The target was Late endosomal/lysosomal adaptor and MAPK and MTOR activator 5, from Trichinella.

Target sequence: MEKLFLEKFSEICGSHGITGCLCADQQGLCVAANGDLTNKNTAEITRLYHLACTLDPNNGDKPKVLLEHGSESLFITQVDQLTVAFKR

Starting nanobody, numbered sequentially along the chain: QVQLVESGGGLVQSGDSLRLSCTASGRRASEFIMGWYRQAPGKRRELVADIDLTDSTNYADSVKGRFTISRDNTKDTVYLQMNSLKPEDTAVYYCNALDVFDIESYWGKGTQVTVSS

Modelled complex:
Amino acid sequence: MEKLFLEKFSEICGSHGITGCLCADQQGLCVAANGDLTNKNTAEITRLYHLACTLDPNNGDKPKVLLEHGSESLFITQVDQLTVAFKR
Amino acid sequence: QVQLVESGGGLVQSGDSLRLSCTASGRRASEFIMGWYRQAPGKRRELVADIDLTDSTNYADSVKGRFTISRDNTKDTVYLQMNSLKPEDTAVYYCNALDVFDIESYWGKGTQVTVSS
């Protein structure tokens, strides 16, 4: 399960104009990071996603976060208990 | 289930223009990073252009200034305007939709573009 996901993650990481990517586990530890995102970004990204989860705590669906700043976008999601971020 | 249908390919002469369209069904085009890729015989599939959820675009160096990607989310359609076509642009052009949040991508069947000298 985790191996298949990391293959999809890696494929996207090298495509679609994505300049950085990061994946963190349930403990908030960096599992993978490439490009413009590094393990230093793990704490802020996981905290940001956690805060998004608190906005509707009774909703069973995981939030999808899009932050736009200047010409850059940051996408944060959760798949199979992993927090995943893509910078474009 | 997401389906992508390309149209607009054909045979044209060097210097001509073509406009490709890709219409998404099953889900809204606004949910995806939409893009065009191309593959010439014996070559790897390469990015031509894409447009994300914020309308930010990215282009391959070989097409900058000649090709323009745009999106009409009311029609769930992405367009590739191809101007000043060259024989080197001859390829099958594929539409791609990336769900960046569910980490899934979808491909169209492709449309042939042939540019003669």
């Amino acid at each position: 399960m985790e191996k298949l996901f990391l293959e999809k993650f890696s494929e996207i990481c090298g495509s679609h104009g994505i300049t950085g990517c990061l994946c963190a586990d349930q403990q908030g530890l960096c599992v993978a990071a490439n490009g413009d995102l590094t393990n230093k970004n793990t704490a802020e990204i996981t905290r940001l996603y956690h805060l998004a989860c608190t906005l509707d705590p009774n909703n069973g669906d995981k939030p999808k976060v899009l932050l736009e700043h200047g010409s850059e976008s940051l996408f944060i999601t959760q798949v199979d208990q992993l927090t995943v971020a893509f910078k474009r | 289930q997401v389906q992508l249908v390309e149209s607009g390919g054909g045979l044209v002469q060097s210097g001509d223009s073509l406009r490709l369209s890709c219409t998404a069904s099953g889900r809204r085009a606004s949910e995806f990073i939409m893009g065009w890729y191309r593959q010439a015989p014996g070559k790897r599939r390469e990015l031509v252009a894409d447009i994300d959820l914020t309308d930010s675009t990215n282009y391959a160096d070989s097409v900058k200034g000649r090709f323009t990607i745009s999106r009409d989310n009311t029609k769930d359609t992405v367009y590739l305007q191809m101007n000043s076509l060259k024989p080197e642009d001859t390829a099958v052009y594929y539409c791609n939709a990336l769900d960046v949040f569910d980490i899934e991508s979808y491909w169209g069947k492709g449309t042939q573009v042939t540019v003669s000298s």

All structures and binding effects described here were computed with a model, and none was measured.

The first variant, D50Y in the nanobody's CDR2, was predicted to be very harmful. Asp50 had packed against the target's His16 and formed a salt bridge with its Arg88. With tyrosine, no reliable complex was obtained. Lost charge and added bulk were both plausible causes.

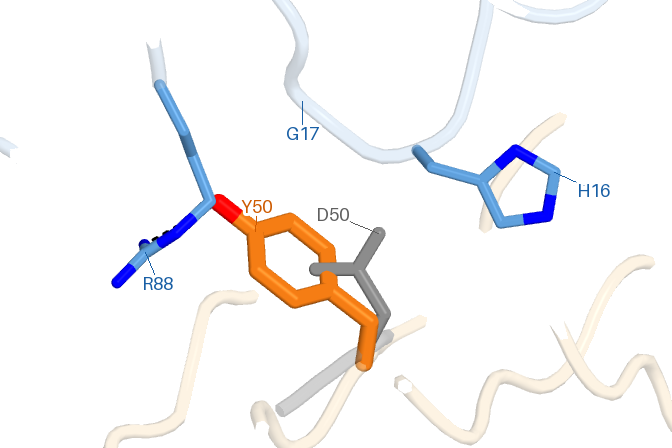
D50Y beside target His16, Gly17 and Arg88, with the old side chain in gray, the new one in orange and target residues in blue. Only one of the repeated predictions is pictured each time, with dashes for its possible hydrogen bonds; only those that persist from model to model count as bonds in the text.

L98R, in CDR3, sharply reduced predicted binding. Leu98 had rested on the target's helical Ile12 and on His16 in the adjoining loop. The arginine variant had no dependable placement, probably because a long, charged side chain suited this partly hydrophobic surface poorly.

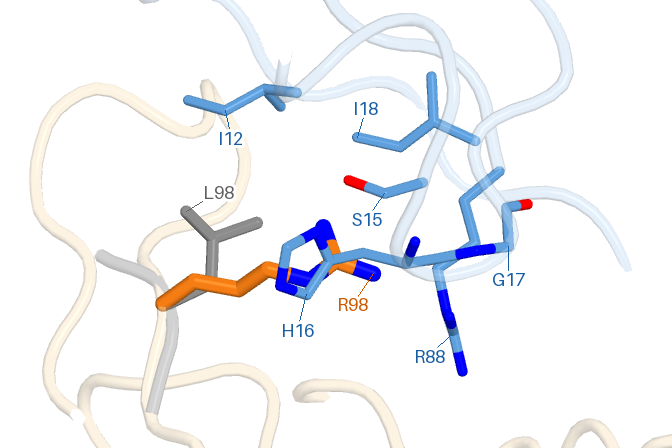
L98R, overlaid on the earlier design's pose, near target Ile12, His16 and Arg88.

With F101E, also in CDR3, the modelled interface deteriorated severely. Phe101 had packed against target Lys64, Val65, Phe75 and Thr77, and made a backbone hydrogen bond to Thr77. Glutamate left the binding mode uncertain, suggesting that a possible charge pair with Lys64 could not replace the ring's packing.

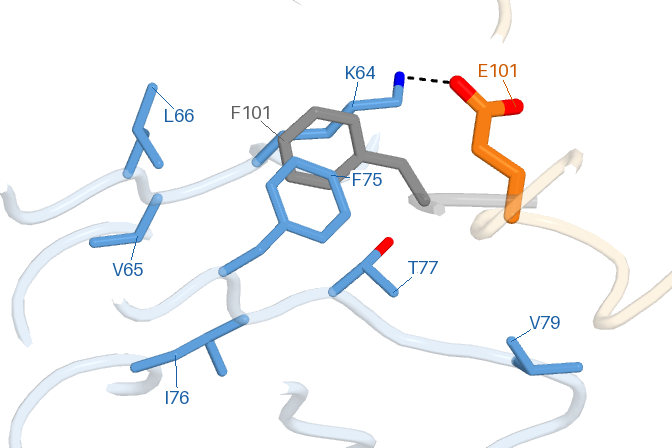
F101E among target residues including Lys64, Val65, Phe75 and Thr77.

A29S, in CDR1, was predicted to be harmless. Neither alanine nor serine kept up any contact with the target, so the added hydroxyl had little to affect. The starting sequence remained the working design.

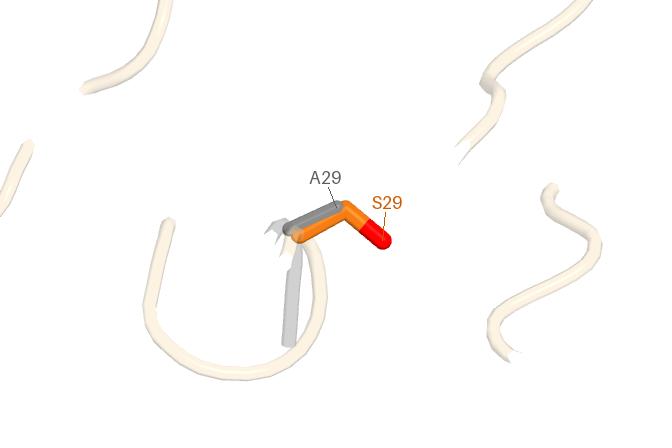
A29S, with no target residue near enough to be drawn.

The CDR1 substitution I33L was predicted to diminish binding. Ile33 had packed on target Arg88, and leucine touched His16 as well. The nanobody's framework Tyr37 gained packing on His16 and a hydrogen bond to its backbone, but Val100 in CDR3 lost the target's Phe86. That hydrophobic contact may have been worth more than the gains.

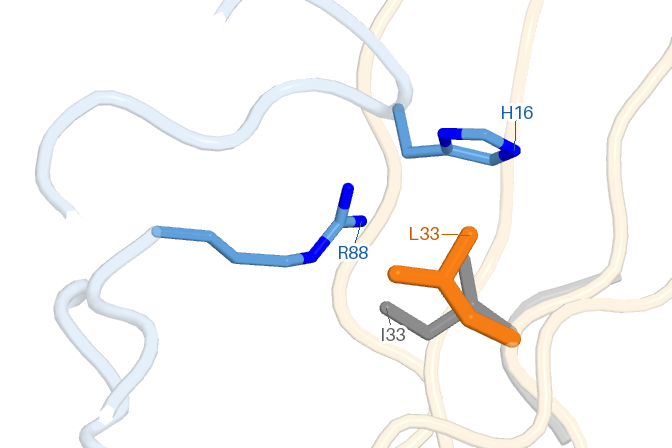
I33L next to target His16 and Arg88.

D102P and E104D, made together in CDR3, greatly reduced predicted binding. Asp102 had formed a salt bridge with target Lys64, and Glu104 another with Lys8. The variant could not be placed with confidence. Proline removed a charge and constrained the loop, while aspartate shortened the other acid's reach, and either could have been responsible.

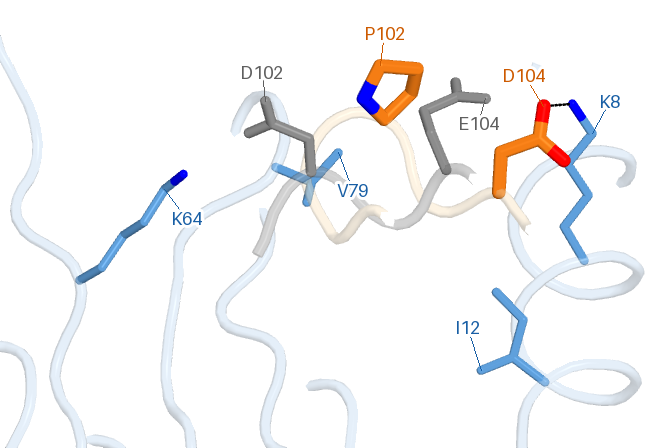
D102P and E104D with target Lys8, Ile12, Lys64 and Val79.

After T57V in CDR2, predicted binding was essentially unchanged. Threonine and the similarly shaped valine both only grazed target Arg88, so the hydroxyl appeared to matter little. The substitution was not kept.

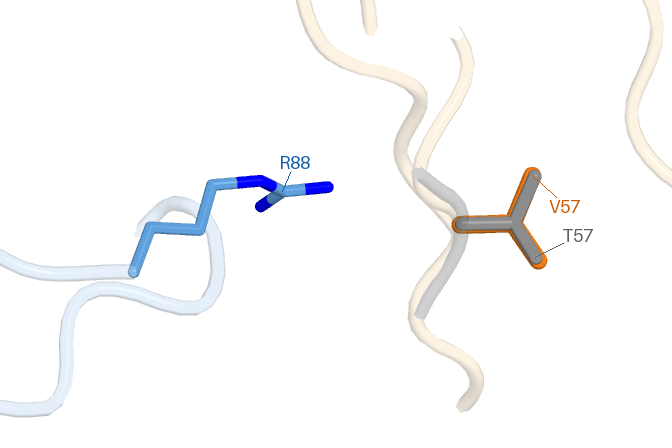
T57V near target Arg88.

Combining T57R in CDR2 with I103F in CDR3 was predicted to be harmful. Arg57 gave up even the faint contact with target Arg88. Ile103 had sat between the target's helix (Phe5, Lys8, Ile12) and strands (Val79, Val84, Phe86), and phenylalanine kept these partners and added Phe9. However, the nanobody's Asp50 stopped packing on His16, and its Phe101 on Val65. A rigid ring may have shifted the fit, though repulsion between the arginines could not be excluded.

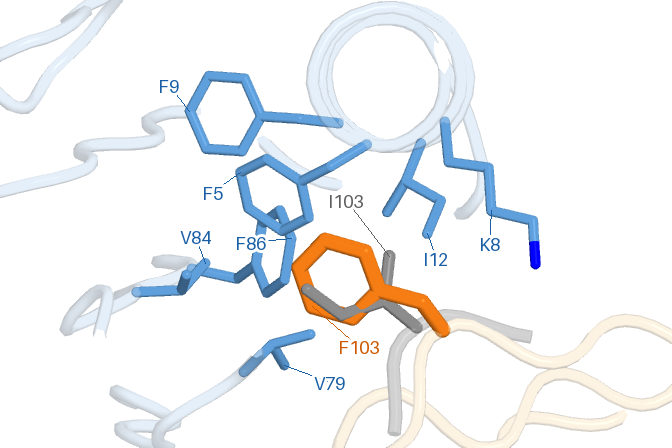
I103F among target Phe5, Lys8, Phe9, Ile12, Val79, Val84 and Phe86.

D52W, in CDR2, made the modelled interface deteriorate drastically. Asp52 had packed against target Arg88 and formed a salt bridge with it. No credible complex emerged with tryptophan, whose large ring system probably did not fit the available space.

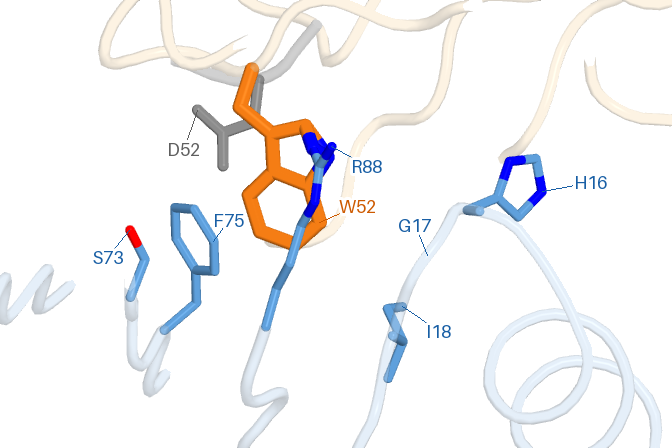
D52W with nearby target residues including His16, Phe75 and Arg88.

F101Q was predicted to diminish binding strongly. The phenylalanine's seat around target Val65, Phe75 and Thr77 gave way to an unresolved binding mode. Because neutral glutamine fared as poorly as glutamate, loss of the hydrophobic ring explained the results better than charge did.

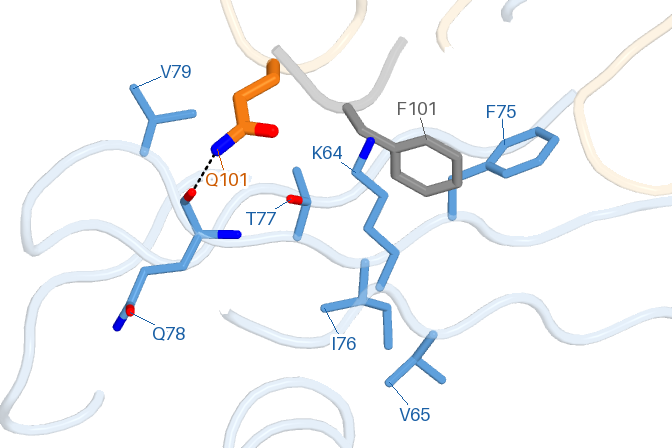
F101Q near target Lys64, Val65, Phe75 and Thr77.

Predicted binding was reduced by I33M together with T54I in CDR2. Met33 kept target Arg88 and reached His16 and Phe75, while Ile54 packed on Glu68 as threonine had. The nanobody's Tyr37 gained the same His16 contacts as with I33L, and Asp50 bonded to the backbone of target Gly17, but Phe101 lost Val65. Extra contacts again came at the expense of CDR3 packing, although neither substitution could be blamed individually.

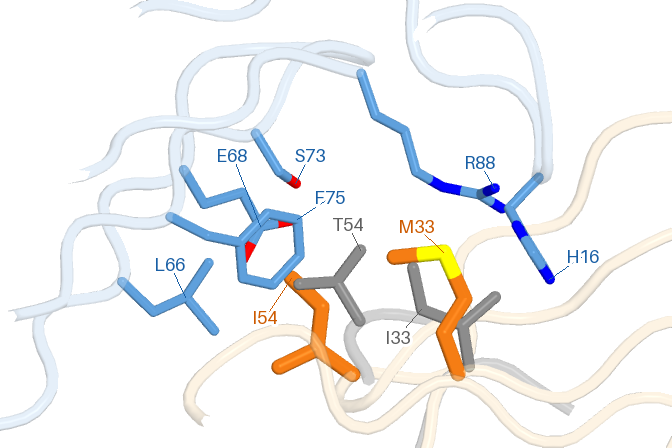
I33M and T54I with target residues including His16, Glu68, Phe75 and Arg88.

With I33F, the modelled interface improved. Phenylalanine retained isoleucine's contact with target Arg88 and added Phe75, with no losses elsewhere. Methionine had also reached Phe75, so the advantage may have come from aromatic packing that left CDR3 undisturbed. This variant became the working design.

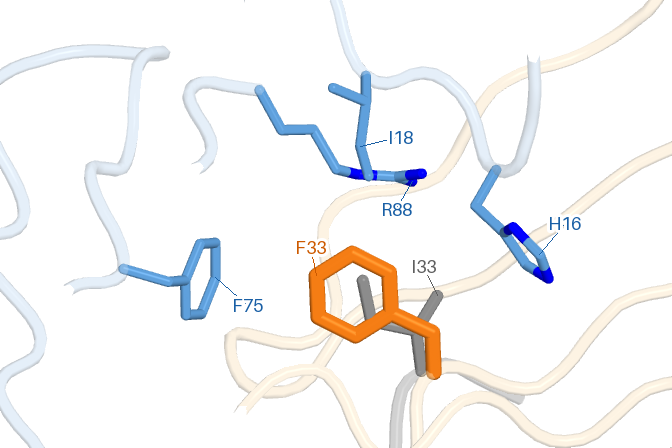
I33F beside target His16, Ile18, Phe75 and Arg88.

I103M was predicted to boost binding. In the working design, Ile103 packed on target Phe5, Ile12, Val79, Val84 and Phe86, and methionine extended this to Lys8 and Phe9. Phenylalanine had touched the same residues in a poorer variant, which suggested that a flexible chain filled the pocket with less disruption, although T57R clouded that comparison. Met103 was carried forward with Phe33.

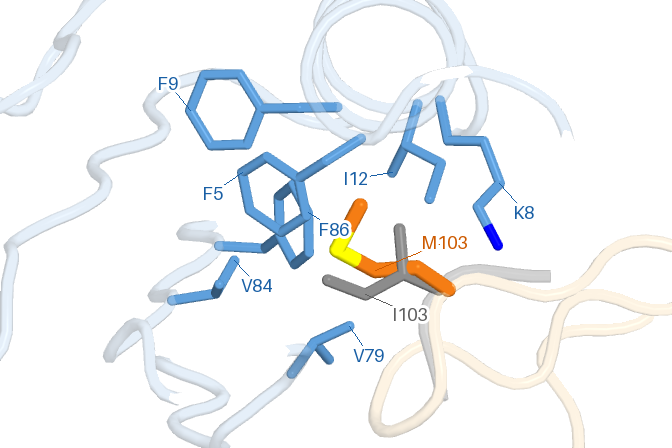
I103M among target Phe5, Lys8, Phe9, Ile12, Val79, Val84 and Phe86.

D52A left predicted binding about the same. Alanine still packed on target Arg88 but could not form aspartate's salt bridge. That bridge thus seemed dispensable, perhaps because the nanobody's Asp50 also paired with Arg88, and the earlier tryptophan result looked more like a problem of size. The working design kept Asp52.

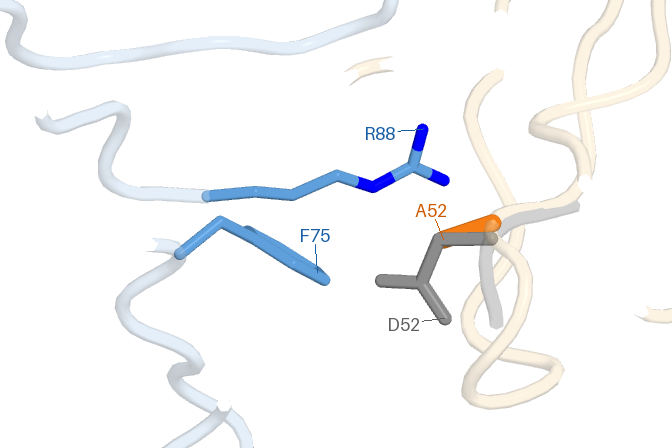
D52A near target Phe75 and Arg88.

The pair F33S and D50E was predicted to be highly harmful. Phe33 had packed on target Phe75 and Arg88, and Asp50 had engaged His16 and Arg88. The variant found no convincing position on the target. Serine removed the ring, and glutamate kept the charge on a longer chain, but their effects could not be separated.

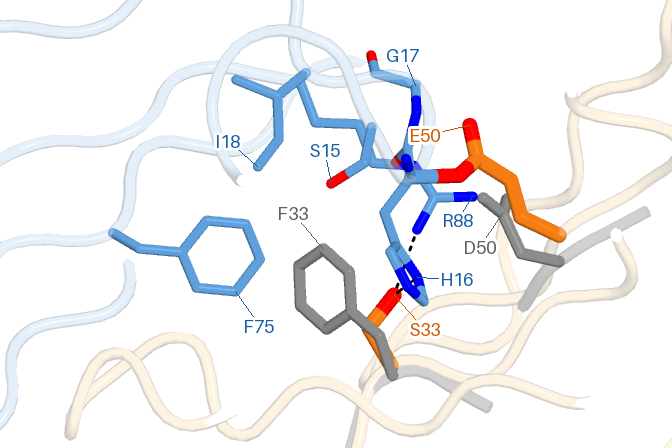
F33S and D50E with target residues including His16, Phe75 and Arg88.

Predicted binding was improved by M34T in CDR1 together with N58T in CDR2. Met34 had made no lasting target contact and Thr34 only brushed His16, while Thr58, like asparagine, lightly touched Gly17 and Arg88. The clearer changes lay elsewhere in the nanobody: Phe33 exchanged target Arg88 for Ile18, framework Leu47 packed on His16, and Asp50 gained a hydrogen bond to His16. The benefit was probably an indirect adjustment of fit, attributable only to the pair. Both substitutions joined the working design.

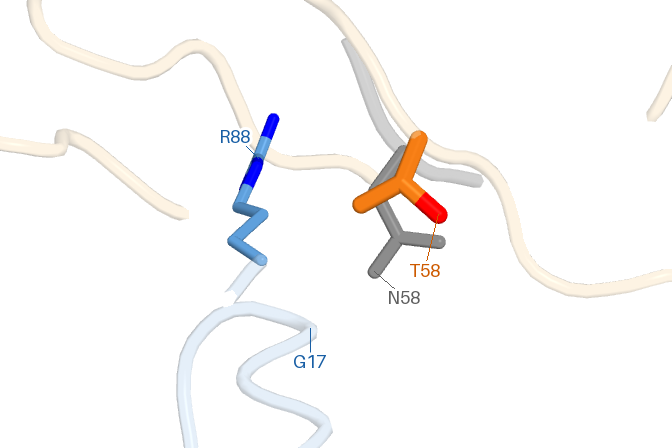
N58T near target Gly17 and Arg88.

D50Y combined with F101Y was predicted to diminish binding severely. By then, Asp50 held target His16 through packing and a hydrogen bond, and Arg88 through a salt bridge and a backbone hydrogen bond. Phe101 lay against Lys64, Val65, Phe75, Ile76 and Thr77. No trustworthy complex was obtained, but D50Y alone had already had that effect, so little could be concluded about Tyr101.

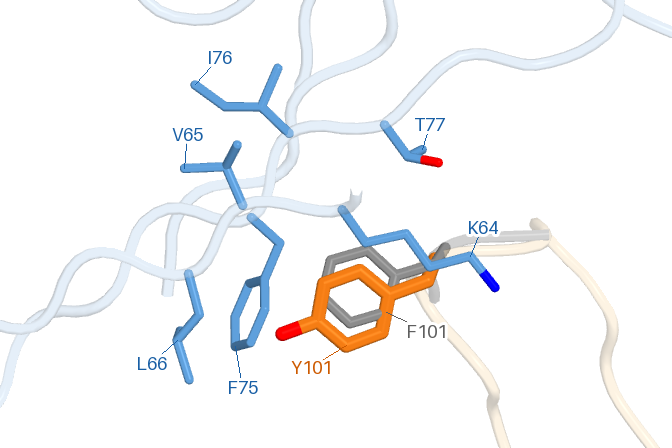
F101Y with target Lys64, Val65, Leu66, Phe75, Ile76 and Thr77.

With N96E in CDR3, the modelled interface deteriorated. Glutamate packed on target His16 and hydrogen-bonded to it, just as asparagine had. The nanobody's Phe33 regained Arg88, but Tyr37 lost its hydrogen bond to the His16 backbone, and Met103 lost a backbone hydrogen bond with target Lys8. The longer, charged side chain may have unsettled its surroundings, and it was not kept.

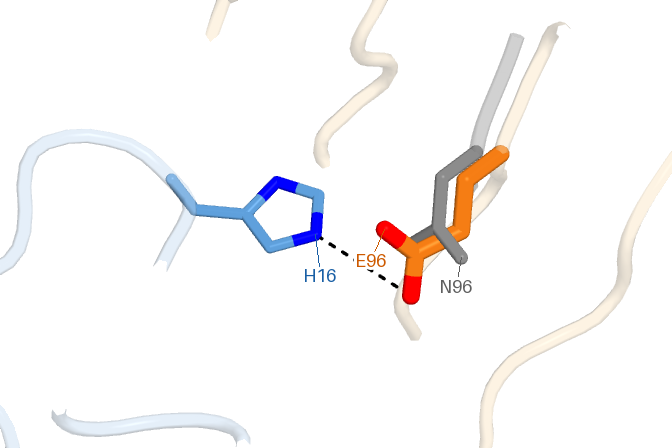
N96E beside target His16.

The best design overall carried I33F, M34T, N58T and I103M. Its modelled interface was confident, and its predicted binding was greatly improved over the start.

Final sequence: QVQLVESGGGLVQSGDSLRLSCTASGRRASEFFTGWYRQAPGKRRELVADIDLTDSTTYADSVKGRFTISRDNTKDTVYLQMNSLKPEDTAVYYCNALDVFDMESYWGKGTQVTVSS

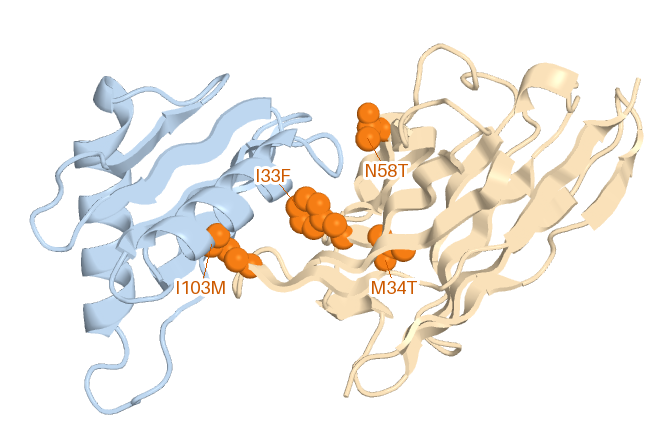
The final complex, with the target in pale blue, the nanobody in pale orange and the side chains that differ from the start as orange spheres.

The predictions favored a hydrophobic CDR3 spanning the target's helix and strands. This meant a flexible methionine at nanobody position 103 in the pocket lined by Phe5, Phe9, Ile12, Val79, Val84 and Phe86, a phenylalanine at 101 over Val65, Phe75 and Thr77, and a leucine at 98 against Ile12 and His16. Val100 added packing on target Phe75 and Phe86, and Glu104 paired with Lys8, though neither was tested alone.

Around the target's His16 and Arg88, the predictions favored an aromatic ring at nanobody position 33, reaching Ile18 and Phe75, a short acid at 50, and neutral asparagine at 96, supported by framework Tyr37 and Leu47. Threonines at 34 and 58 were favored as a pair. Position 52 accepted a small side chain with or without charge, and 29 and 57 tolerated conservative changes.

The changes to avoid were large rings at 50 or 52, polar or charged replacements at 98 or 101, glutamate at 96, and proline at 102 combined with a shorter acid at 104. New contacts did not improve predicted binding when CDR3 lost part of its hold on the target in exchange.